# A glyoxalase-superfamily site read through an antibody Fv

The most distinctive residue of this site was an aspartate on a strand of the target, with a glutamate beside it and an arginine a few residues further on. Acidic and basic side chains alternated with small and nonpolar ones, so a binder had to match charge at some points and shape at others. The target was a glyoxalase/bleomycin resistance protein/dioxygenase superfamily protein from Pseudomonadota, and the binder was an antibody Fv. No assay was run: the structures and every effect on binding came from a model.

Target sequence: MAETTGLNHLGLAVRDLAQTTAFFTDALGFDEIGRDETYPRTTVTDGTVRLTLWQTDAGAAAFDRRANIGLHHLALTVPSEAALMAIAQKLSATPGVRIAFMPEPMGAGPRKHMMLHEPGGIRIELVWPGA

Starting design, heavy chain (HC) and light chain (LC): VH: EVQLVESGGGLIQPGGSLRLSCAASGLTFSKYAISWVRQAPGKGLEWVSVIRRAGKTFYADSVKGRFTISRDNSKNTLYLQMNSLRAEDTAVYYCARLLSGDSSWGQGTLVTVSS VL: DIQMTQSPSSLSASVGDRVTITCQASQDIYKYLNWYQQKPGKAPKLLIYDISKLKTGVPSRFSGSGSGTDFTFTISSLQPEDIATYYCQQIDVNQTTFGQGTRLEIK

Predicted structure:
Amino acid sequence: MAETTGLNHLGLAVRDLAQTTAFFTDALGFDEIGRDETYPRTTVTDGTVRLTLWQTDAGAAAFDRRANIGLHHLALTVPSEAALMAIAQKLSATPGVRIAFMPEPMGAGPRKHMMLHEPGGIRIELVWPGA
Amino acid sequence: EVQLVESGGGLIQPGGSLRLSCAASGLTFSKYAISWVRQAPGKGLEWVSVIRRAGKTFYADSVKGRFTISRDNSKNTLYLQMNSLRAEDTAVYYCARLLSGDSSWGQGTLVTVSS
Amino acid sequence: DIQMTQSPSSLSASVGDRVTITCQASQDIYKYLNWYQQKPGKAPKLLIYDISKLKTGVPSRFSGSGSGTDFTFTISSLQPEDIATYYCQQIDVNQTTFGQGTRLEIK
Repeated sequence: MAETTGLNHLGLAVRDLAQTTAFFTDALGFDEIGRDETYPRTTVTDGTVRLTLWQTDAGAAAFDRRANIGLHHLALTVPSEAALMAIAQKLSATPGVRIAFMPEPMGAGPRKHMMLHEPGGIRIELVWPGA
Repeated sequence: EVQLVESGGGLIQPGGSLRLSCAASGLTFSKYAISWVRQAPGKGLEWVSVIRRAGKTFYADSVKGRFTISRDNSKNTLYLQMNSLRAEDTAVYYCARLLSGDSSWGQGTLVTVSS
Repeated sequence: DIQMTQSPSSLSASVGDRVTITCQASQDIYKYLNWYQQKPGKAPKLLIYDISKLKTGVPSRFSGSGSGTDFTFTISSLQPEDIATYYCQQIDVNQTTFGQGTRLEIK
């Protein structure tokens, strides 16, 4: 039996705290629930997943899933196929978002997913796990 | 500067209804969960309700089924519809944005429920 | 639902005294525990967030500590302007819970 029972939160180092916070709040509908004045951080949640977003020092290297050890991507669950299709359309029109691929089947099952990079470059997957 | 201004308080009889408003400025209102918190005269703070940015709502057990929180993002306004009012609902009602690390509160509006 | 039990309910102390107020959660809470000061006729003011972090502009005589379910708020050297009621608060996106409050007076 595993010694842990789930993800408590995930900390992300971000180049532009305001920009990435706005992506989660404005594009994905997260709520901001906390902030730190001295080591700039915001905390955002969709009610299930808690993310802490931490401002990097000036000159930090760009996100690069192939060259930098760390995060390859973050996957978030969406509640329905209709929600996935709606957010894909919204994200296609969101400045600074780069769509890697639009919603498509995930393997042989009923699941569907899509992949994007948020304006700060972090790679995010949205998954509908099927009915 | 974030400003939250409550209005709509007053004297009402038990069983009556009242609607509170909270006008917000100095923030992008649609980005935040906003709460109502009340304080009976001489008593402590009691959280009443919250509405998340996407519209999901939560209530304290003491008001569930009687109070309805809502928001109009186009008007930067939060509402609390209070029905079936009771004497124990007498309190100053605050509108608040409650973050860990930052909070913004209005000055409150008094609701008195009395015969 | 999480309950916050705060003690004492009232407290008298002299200027210069160390004052300690405690707060106990009914279940383990992460670190989103705050302390507020409320003066008569005013809205609450956030002093301490995330258990132990001072809000900008709050004097260093105020401090917070604790973990799990047991939390402590301390004024290291009480000043006359510290007369107020103090509340602990647990924050979650779906609900918030306040302690009952501690009314602090100067002898």

Residues were numbered sequentially along each chain, not by an antibody scheme. The aspartate was the target's Asp31. In the starting model, HC faced the target's Asp26 and the strand from Asp31 to Arg35, while LC covered Asp36, Arg41, Thr43 and Arg50. Each step below was compared with the reference, meaning the best design so far.

## HC CDR2 at Asp31

Step 1 made the HC substitution R52K. It was favored by the calculation, and Lys52 entered the reference. Arg52, in CDR2, had formed a salt bridge with the target's Asp31 and hydrogen-bonded to the backbone of its Asp46. Lys52 still lay against Asp31, but the hydrogen bond was gone. Meanwhile LC gained polar contacts: Tyr32 with the target's Arg41, Asp92 with Arg50, and Asn94 with the backbone of Gly47. Lysine keeps the positive charge that suits an aspartate, and the new LC contacts may account for the predicted gain.

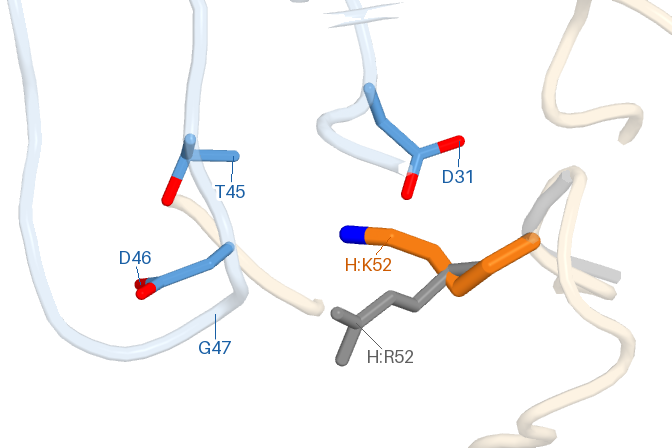
Close-up of HC R52K with the target's Asp31, Thr45, Asp46 and Gly47; the old side chain is gray, the new one orange and the target's residues blue. Throughout, dashed lines are the polar contacts of just the one model drawn; the discussion ignores those that don't recur across predictions.

## LC CDR2 and CDR3

Step 2 combined two LC substitutions, K53Y + N94G. The result was a large predicted loss, and the reference was kept. Lys53, in CDR2, had paired with the target's Asp36, despite having the like-charged Arg41 nearby. Asn94, in CDR3, had hydrogen-bonded to the backbone of Gly47. The model could not place either replacement reliably. Tyrosine lacks lysine's charge and glycine has no side chain to offer, so both contacts were probably weakened, but the step could not say which change mattered more.

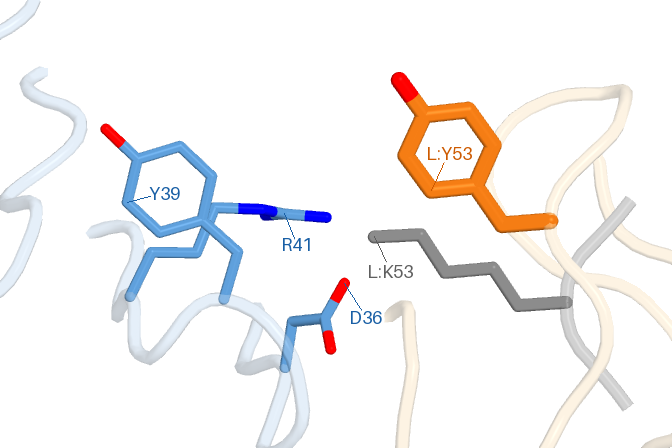
Close-up of LC K53Y with the target's Asp36, Tyr39 and Arg41.

Step 3 made the LC substitution V93G. The modelled interface deteriorated badly, so Val93 stayed. This CDR3 residue had rested against the target's Thr45, Gly47 and Arg50. Glycine was not placed with any confidence. It has no side chain with which to replace valine's nonpolar surface, which is the likeliest reason for the loss.

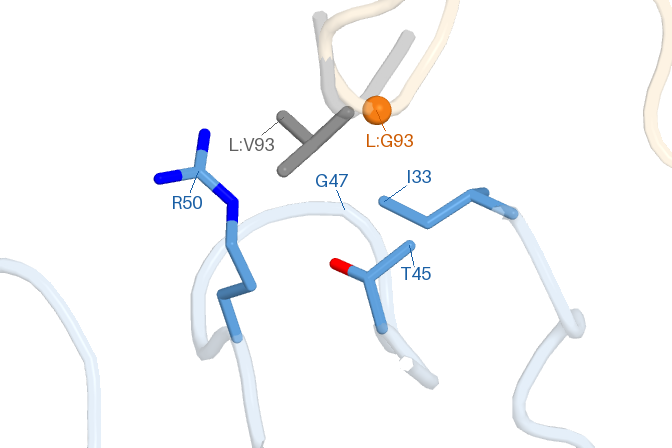
Close-up of LC V93G with the target's Ile33, Thr45, Gly47 and Arg50.

Step 4 tried V93T at the same LC position. It too was strongly disfavored by the calculation, and the reference did not change. Threonine is close to valine in size but exchanges a methyl group for a hydroxyl. Its position was again uncertain, so no contact could be read from the model. The comparison suggested that similar size was not enough here and that a nonpolar surface mattered.

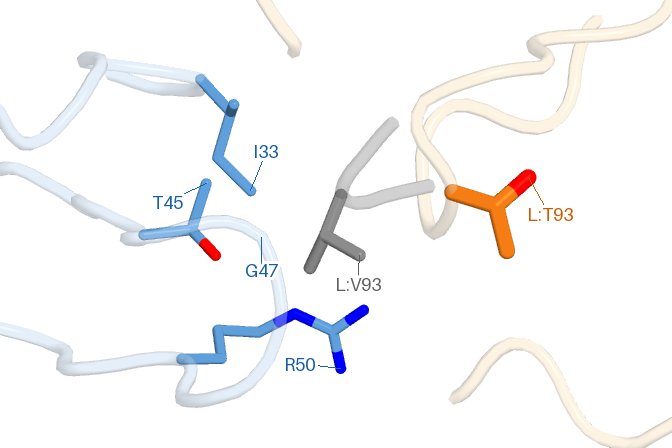
Close-up of LC V93T, laid onto the earlier design's pose, with the target's Ile33, Thr45, Gly47 and Arg50.

## HC CDR1 and CDR2 across the charged strand

Step 5 made the HC substitution Y32K. A large predicted loss followed, and Tyr32 was retained. In the reference, this CDR1 tyrosine hydrogen-bonded to the target's Arg35. The lysine had no dependable position in the model. A second positive charge near Arg35 would be expected to be unwelcome, and the aromatic ring was lost as well.

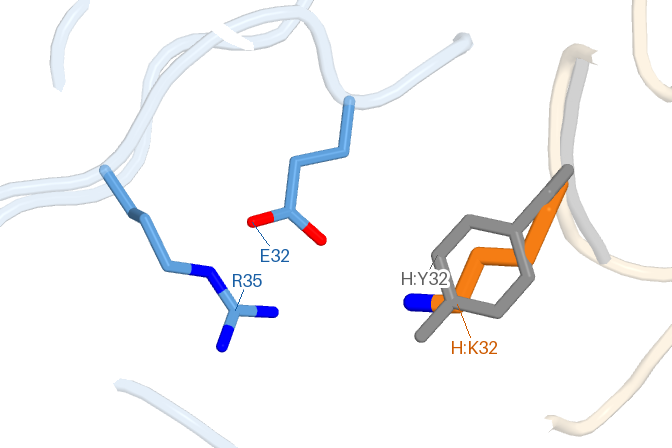
Close-up of HC Y32K with the target's Glu32 and Arg35.

Step 6 made the HC substitution R53D. The calculation disfavored it by a wide margin, and Arg53 remained. This CDR2 arginine had formed a salt bridge with the target's Asp26, hydrogen-bonded to the backbone of Thr25 and lain against Thr25 and Asp31; its own backbone also hydrogen-bonded to Asp31. The aspartate could not be placed with confidence. Reversing the charge beside two target aspartates probably turned attraction into repulsion.

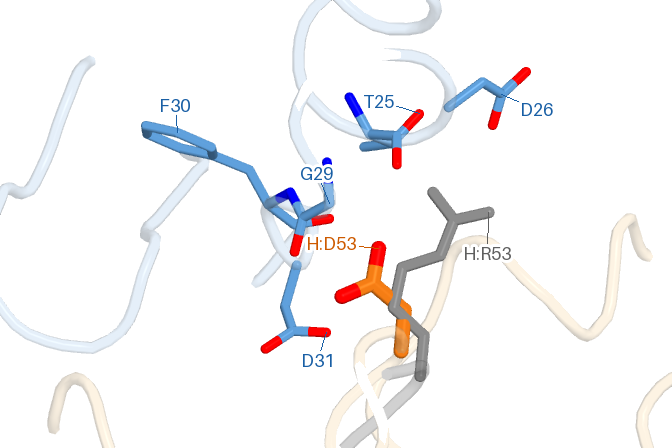
Close-up of HC R53D with the target's Thr25, Asp26, Gly29, Phe30 and Asp31.

## HC CDR3 and LC CDR1

Step 7 made the HC substitution L99I. The modelled interface improved, and Ile99 joined the reference. Leu99, in CDR3, had covered the target's Glu32, Ile33 and Arg35. Isoleucine kept all three contacts and added Gly34, although the hydrogen bond between HC Tyr32 and Arg35 disappeared. Both side chains are nonpolar and alike in size, so a slightly better fit along the strand is a reasonable but tentative explanation.

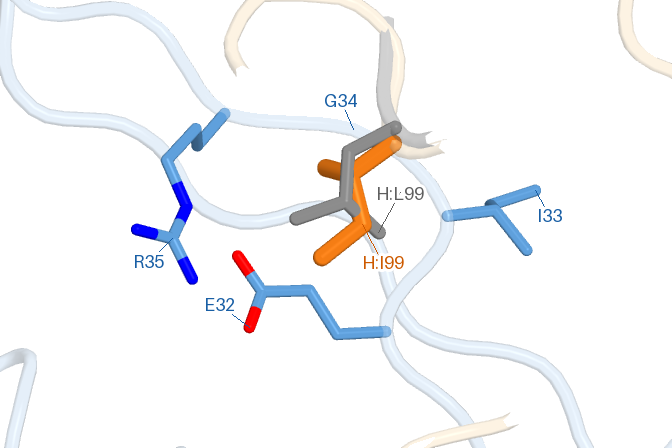
Close-up of HC L99I with the target's Glu32, Ile33, Gly34 and Arg35.

Step 8 made the LC substitution Y30F. The prediction was essentially unchanged, and the reference kept Tyr30. This CDR1 tyrosine had rested on the target's His9 and Arg50 and hydrogen-bonded to His9. Phenylalanine gave up that hydrogen bond but kept both packing contacts and also reached Asn8. The aromatic ring therefore seemed to matter more than the hydroxyl.

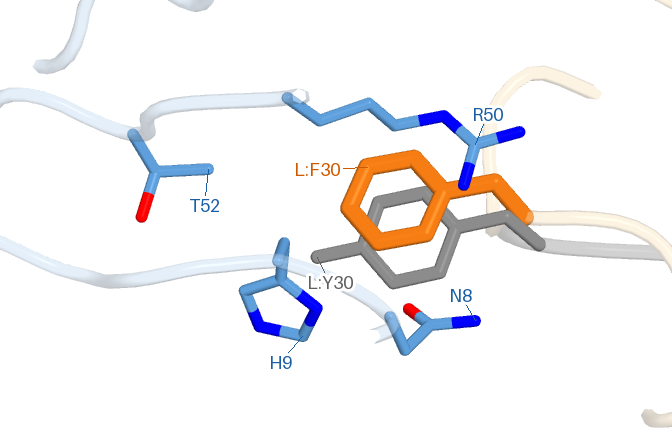
Close-up of LC Y30F with the target's Asn8, His9, Arg50 and Thr52.

Step 9 made the HC substitution S100Y. It was heavily disfavored by the calculation, leaving Ser100 in place. The CDR3 backbone at this position hydrogen-bonded with the backbone of the target's Ile33 and Arg35 both before and after. Tyr100 also covered Ile33, Gly34 and Thr43, but its neighbors suffered: HC Asp102 lost its salt bridge with Arg35, and LC Tyr30 lost its contacts with His9 and Arg50. The larger side chain probably crowded the residues around it.

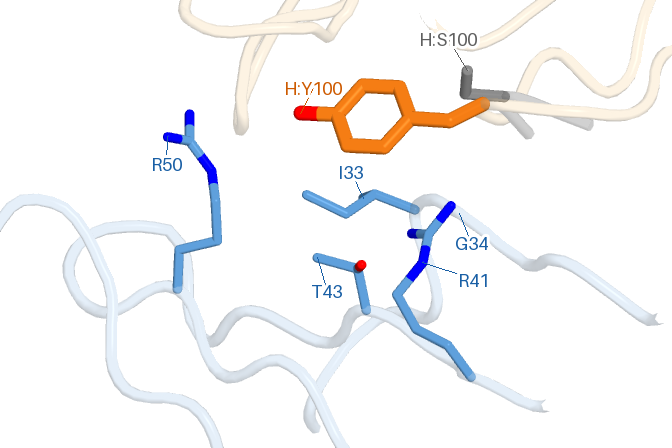
Close-up of HC S100Y with the target's Ile33, Gly34, Arg41, Thr43 and Arg50.

## LC CDR3 at Arg50, and the HC periphery

Step 10 made the LC substitution D92G. It came out level with the reference, which was left as it was. Asp92, in CDR3, had formed a salt bridge with the target's Arg50. Glycine removed that pairing and made only a slight contact with Ile33. The charges were well matched, yet the salt bridge appeared to add little to the predicted binding overall.

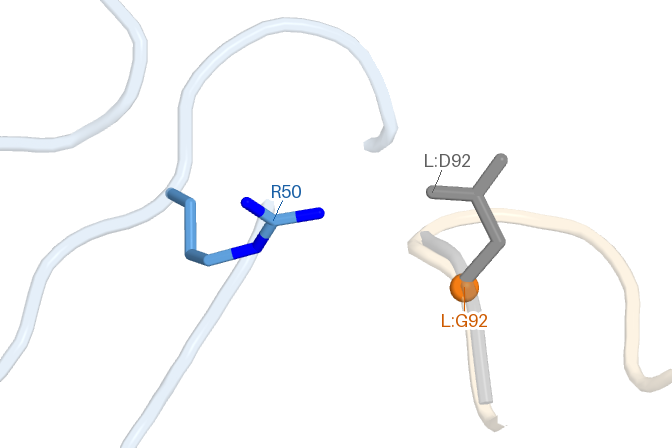
Close-up of LC D92G with the target's Arg50.

Step 11 combined two HC substitutions, F29L + S103D. The pair brought a predicted gain, and both residues were carried forward. Position 29 lies in CDR1 and position 103 in CDR3, and neither had a steady contact with the target before or after. Elsewhere, HC Lys31 lost its salt bridge with Asp26, Ile99 lost its packing on Ile33 and Arg35, and LC Tyr32 gained contact with Gly34. These changes do not explain the gain, nor can it be divided between the two substitutions.

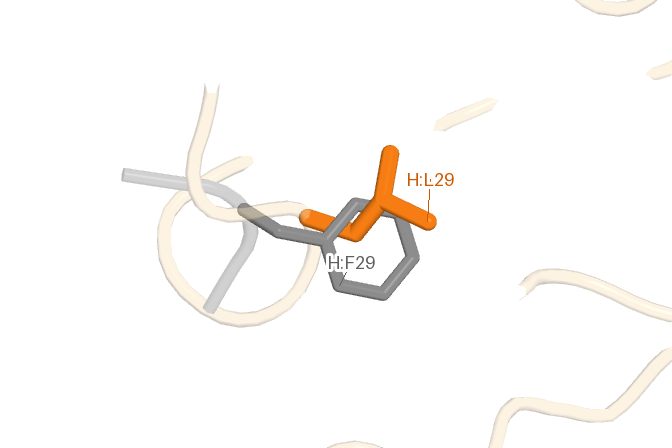
Close-up of HC F29L, with no target residue close enough to be drawn.

## HC CDR1 and CDR2, facing the strand again

Step 12 made the HC substitution Y32H. The modelled interface deteriorated, and Tyr32 stayed. In this reference the tyrosine touched the target's Asp31, Glu32 and Arg35 only lightly; histidine kept just a light contact with Asp31. Its smaller ring probably covered less of the strand. The loss was clear, though less severe than with lysine at this position.

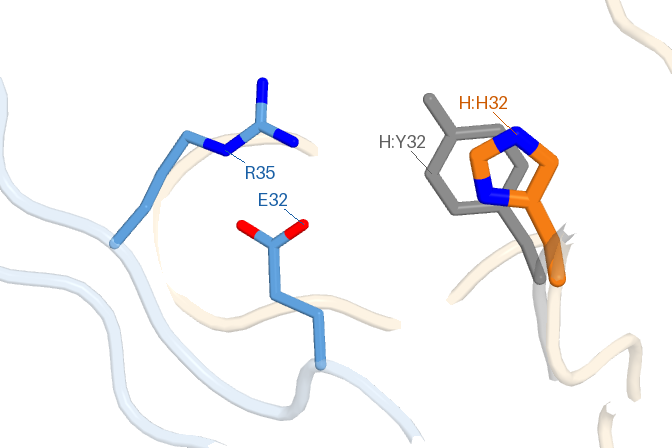
Close-up of HC Y32H with the target's Glu32 and Arg35.

Step 13 made the HC substitution A33T. It produced a large predicted loss, so Ala33 was kept. The CDR1 alanine had made only slight contact with the target's Asp31, whereas threonine hydrogen-bonded to it. On the LC side, however, Tyr32 lost Gly34, Asp92 lost Arg50 and Asn94 lost the backbone of Gly47, while Asp50 came close to the like-charged Asp36. The added bulk may have disturbed the fit by more than one hydrogen bond could repay.

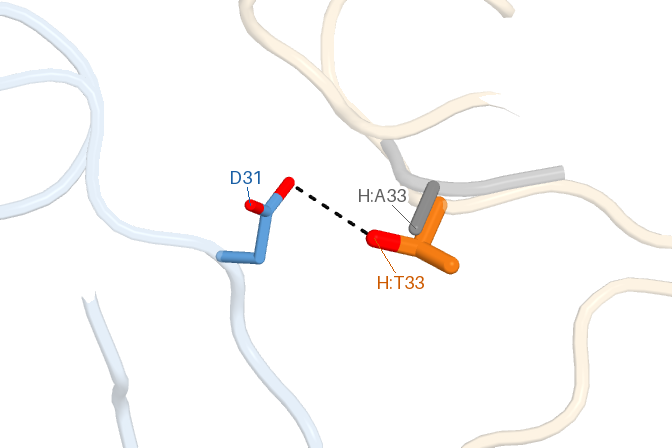
Close-up of HC A33T with the target's Asp31.

Step 14 made the HC substitution A54L. The calculation disfavored it, and the reference was unchanged. Ala54, in CDR2, had sat lightly beside the target's Gly29. Leucine covered that glycine more fully, HC Arg53 reached it too, and Ile99 regained Ile33. Against this, LC Tyr32 lost Gly34 and Asn94 lost the backbone of Gly47. The larger side chain may have cost more in fit than its local contact returned.

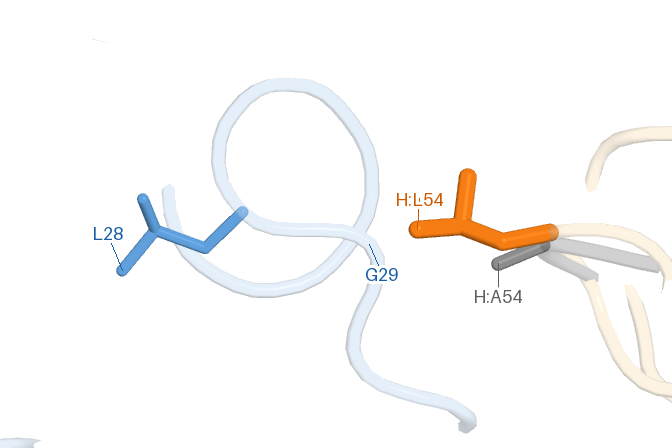
Close-up of HC A54L with the target's Leu28 and Gly29.

## The LC side at Thr45 and Arg50

Step 15 made the LC substitution V93M. No meaningful change was predicted, and Val93 was retained. The valine lay against the target's Thr45 and Gly47; methionine kept both and extended to Thr48, Val49 and Arg50. A longer nonpolar side chain was evidently tolerated in the model, but the extra contact brought no predicted advantage.

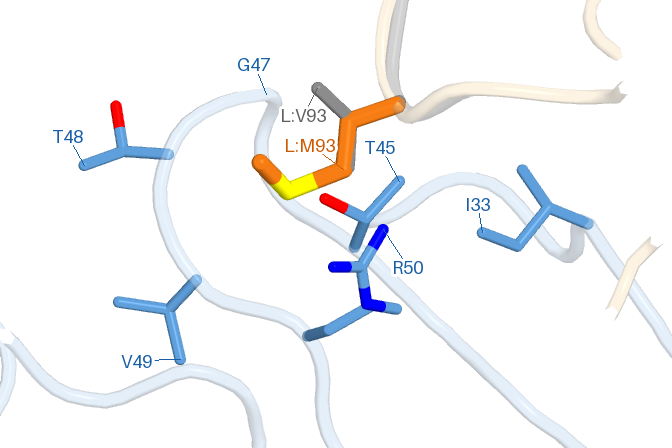
Close-up of LC V93M with the target's Ile33, Thr45, Gly47, Thr48, Val49 and Arg50.

Step 16 combined HC K52R + LC V93P. This was a predicted loss, and neither substitution was adopted. Arg52 kept the contacts with the target's Asp31 and regained the hydrogen bond to the backbone of Asp46, while Pro93 still rested on Thr45 and Gly47. The losses lay elsewhere in LC: Tyr32 gave up Gly34 and Arg41, and Asp92 gave up Arg50. Those losses may explain the result, but the two substitutions cannot be separated.

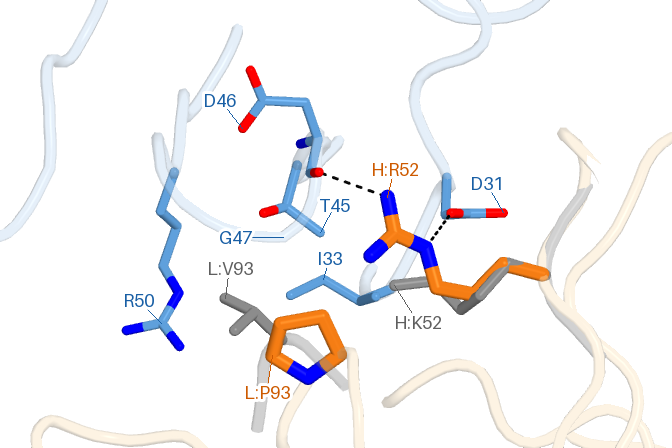
Close-up of LC V93P and HC K52R with the target's Asp31, Ile33, Thr45, Asp46, Gly47 and Arg50.

Step 17 made the LC substitution Y30R. It was disfavored by the calculation, and Tyr30 stayed in the reference. The tyrosine had rested on the target's His9 and Arg50. Arginine's backbone hydrogen-bonded to Arg50, but its positive charge sat close to that residue's own. LC Tyr32 and Asp92 also lost contacts with Gly34, Arg41 and Arg50. Like charges and a missing aromatic ring probably both counted against it.

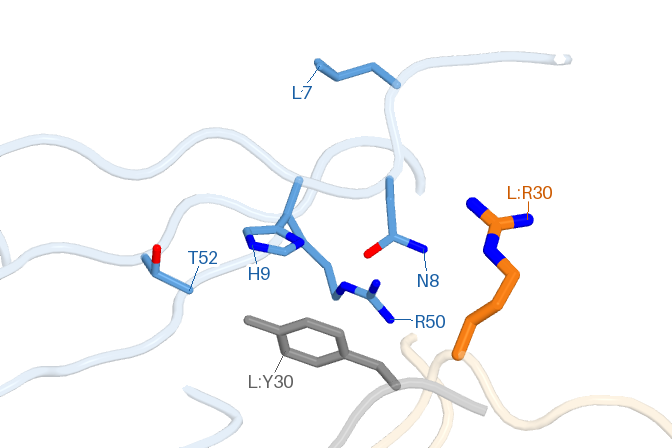
Close-up of LC Y30R with the target's Leu7, Asn8, His9, Arg50 and Thr52.

## The final design

The last reference was the best design overall. It differed from the start by HC R52K, L99I and F29L + S103D, and the calculation favored it by a large margin over the starting design. Confidence in its modelled interface was only moderate.

Final design: VH: EVQLVESGGGLIQPGGSLRLSCAASGLTLSKYAISWVRQAPGKGLEWVSVIKRAGKTFYADSVKGRFTISRDNSKNTLYLQMNSLRAEDTAVYYCARLISGDDSWGQGTLVTVSS VL: DIQMTQSPSSLSASVGDRVTITCQASQDIYKYLNWYQQKPGKAPKLLIYDISKLKTGVPSRFSGSGSGTDFTFTISSLQPEDIATYYCQQIDVNQTTFGQGTRLEIK

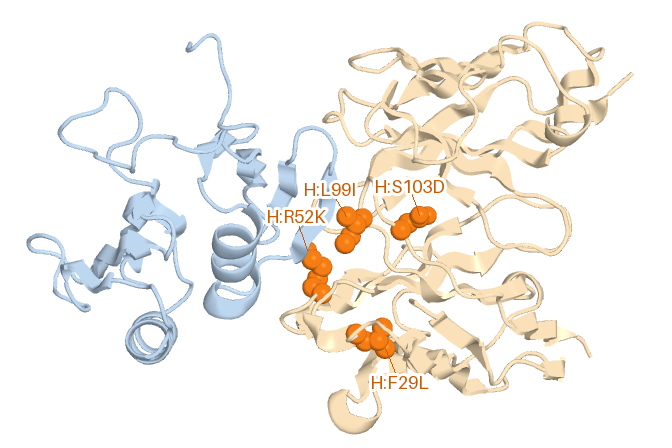
The whole final complex, with the target pale blue, the binder pale orange and the side chains that differ from the start shown as orange spheres.

## What this target wants from a binder

The predictions favored positive charge from HC CDR2 against the target's acidic patch. Arg53 faced Asp26 and Asp31, and reversing its charge was costly. At position 52 lysine was preferred to arginine when tested alone; the return to arginine also scored poorly, but alongside another substitution.

Along the strand from Glu32 to Arg35, they favored a close-fitting nonpolar residue at HC 99, a small one at HC 100 and tyrosine at HC 32. Small residues were also preferred at HC 33 and 54, where larger ones lost out despite gaining local contacts.

On the LC side, position 93 called for a nonpolar side chain: valine and methionine were about equal, while glycine and threonine fared much worse. Proline remains unresolved because it was tested only in combination. Position 30 called for an aromatic ring, with or without a hydroxyl, and not a positive charge beside Arg50. The salt bridge from Asp92 to Arg50 looked dispensable. Lys53 and Asn94 made sensible contacts with Asp36 and Gly47, but they were changed only together, so their separate worth is unknown.

The benefit of HC Leu29 and Asp103 likewise belongs to the pair and has no explanation in the contacts. For further designs, the predictions favor matching charge at the aspartates, keeping added positive charge away from Arg35 and Arg50, and avoiding bulk where HC lies close to the strand.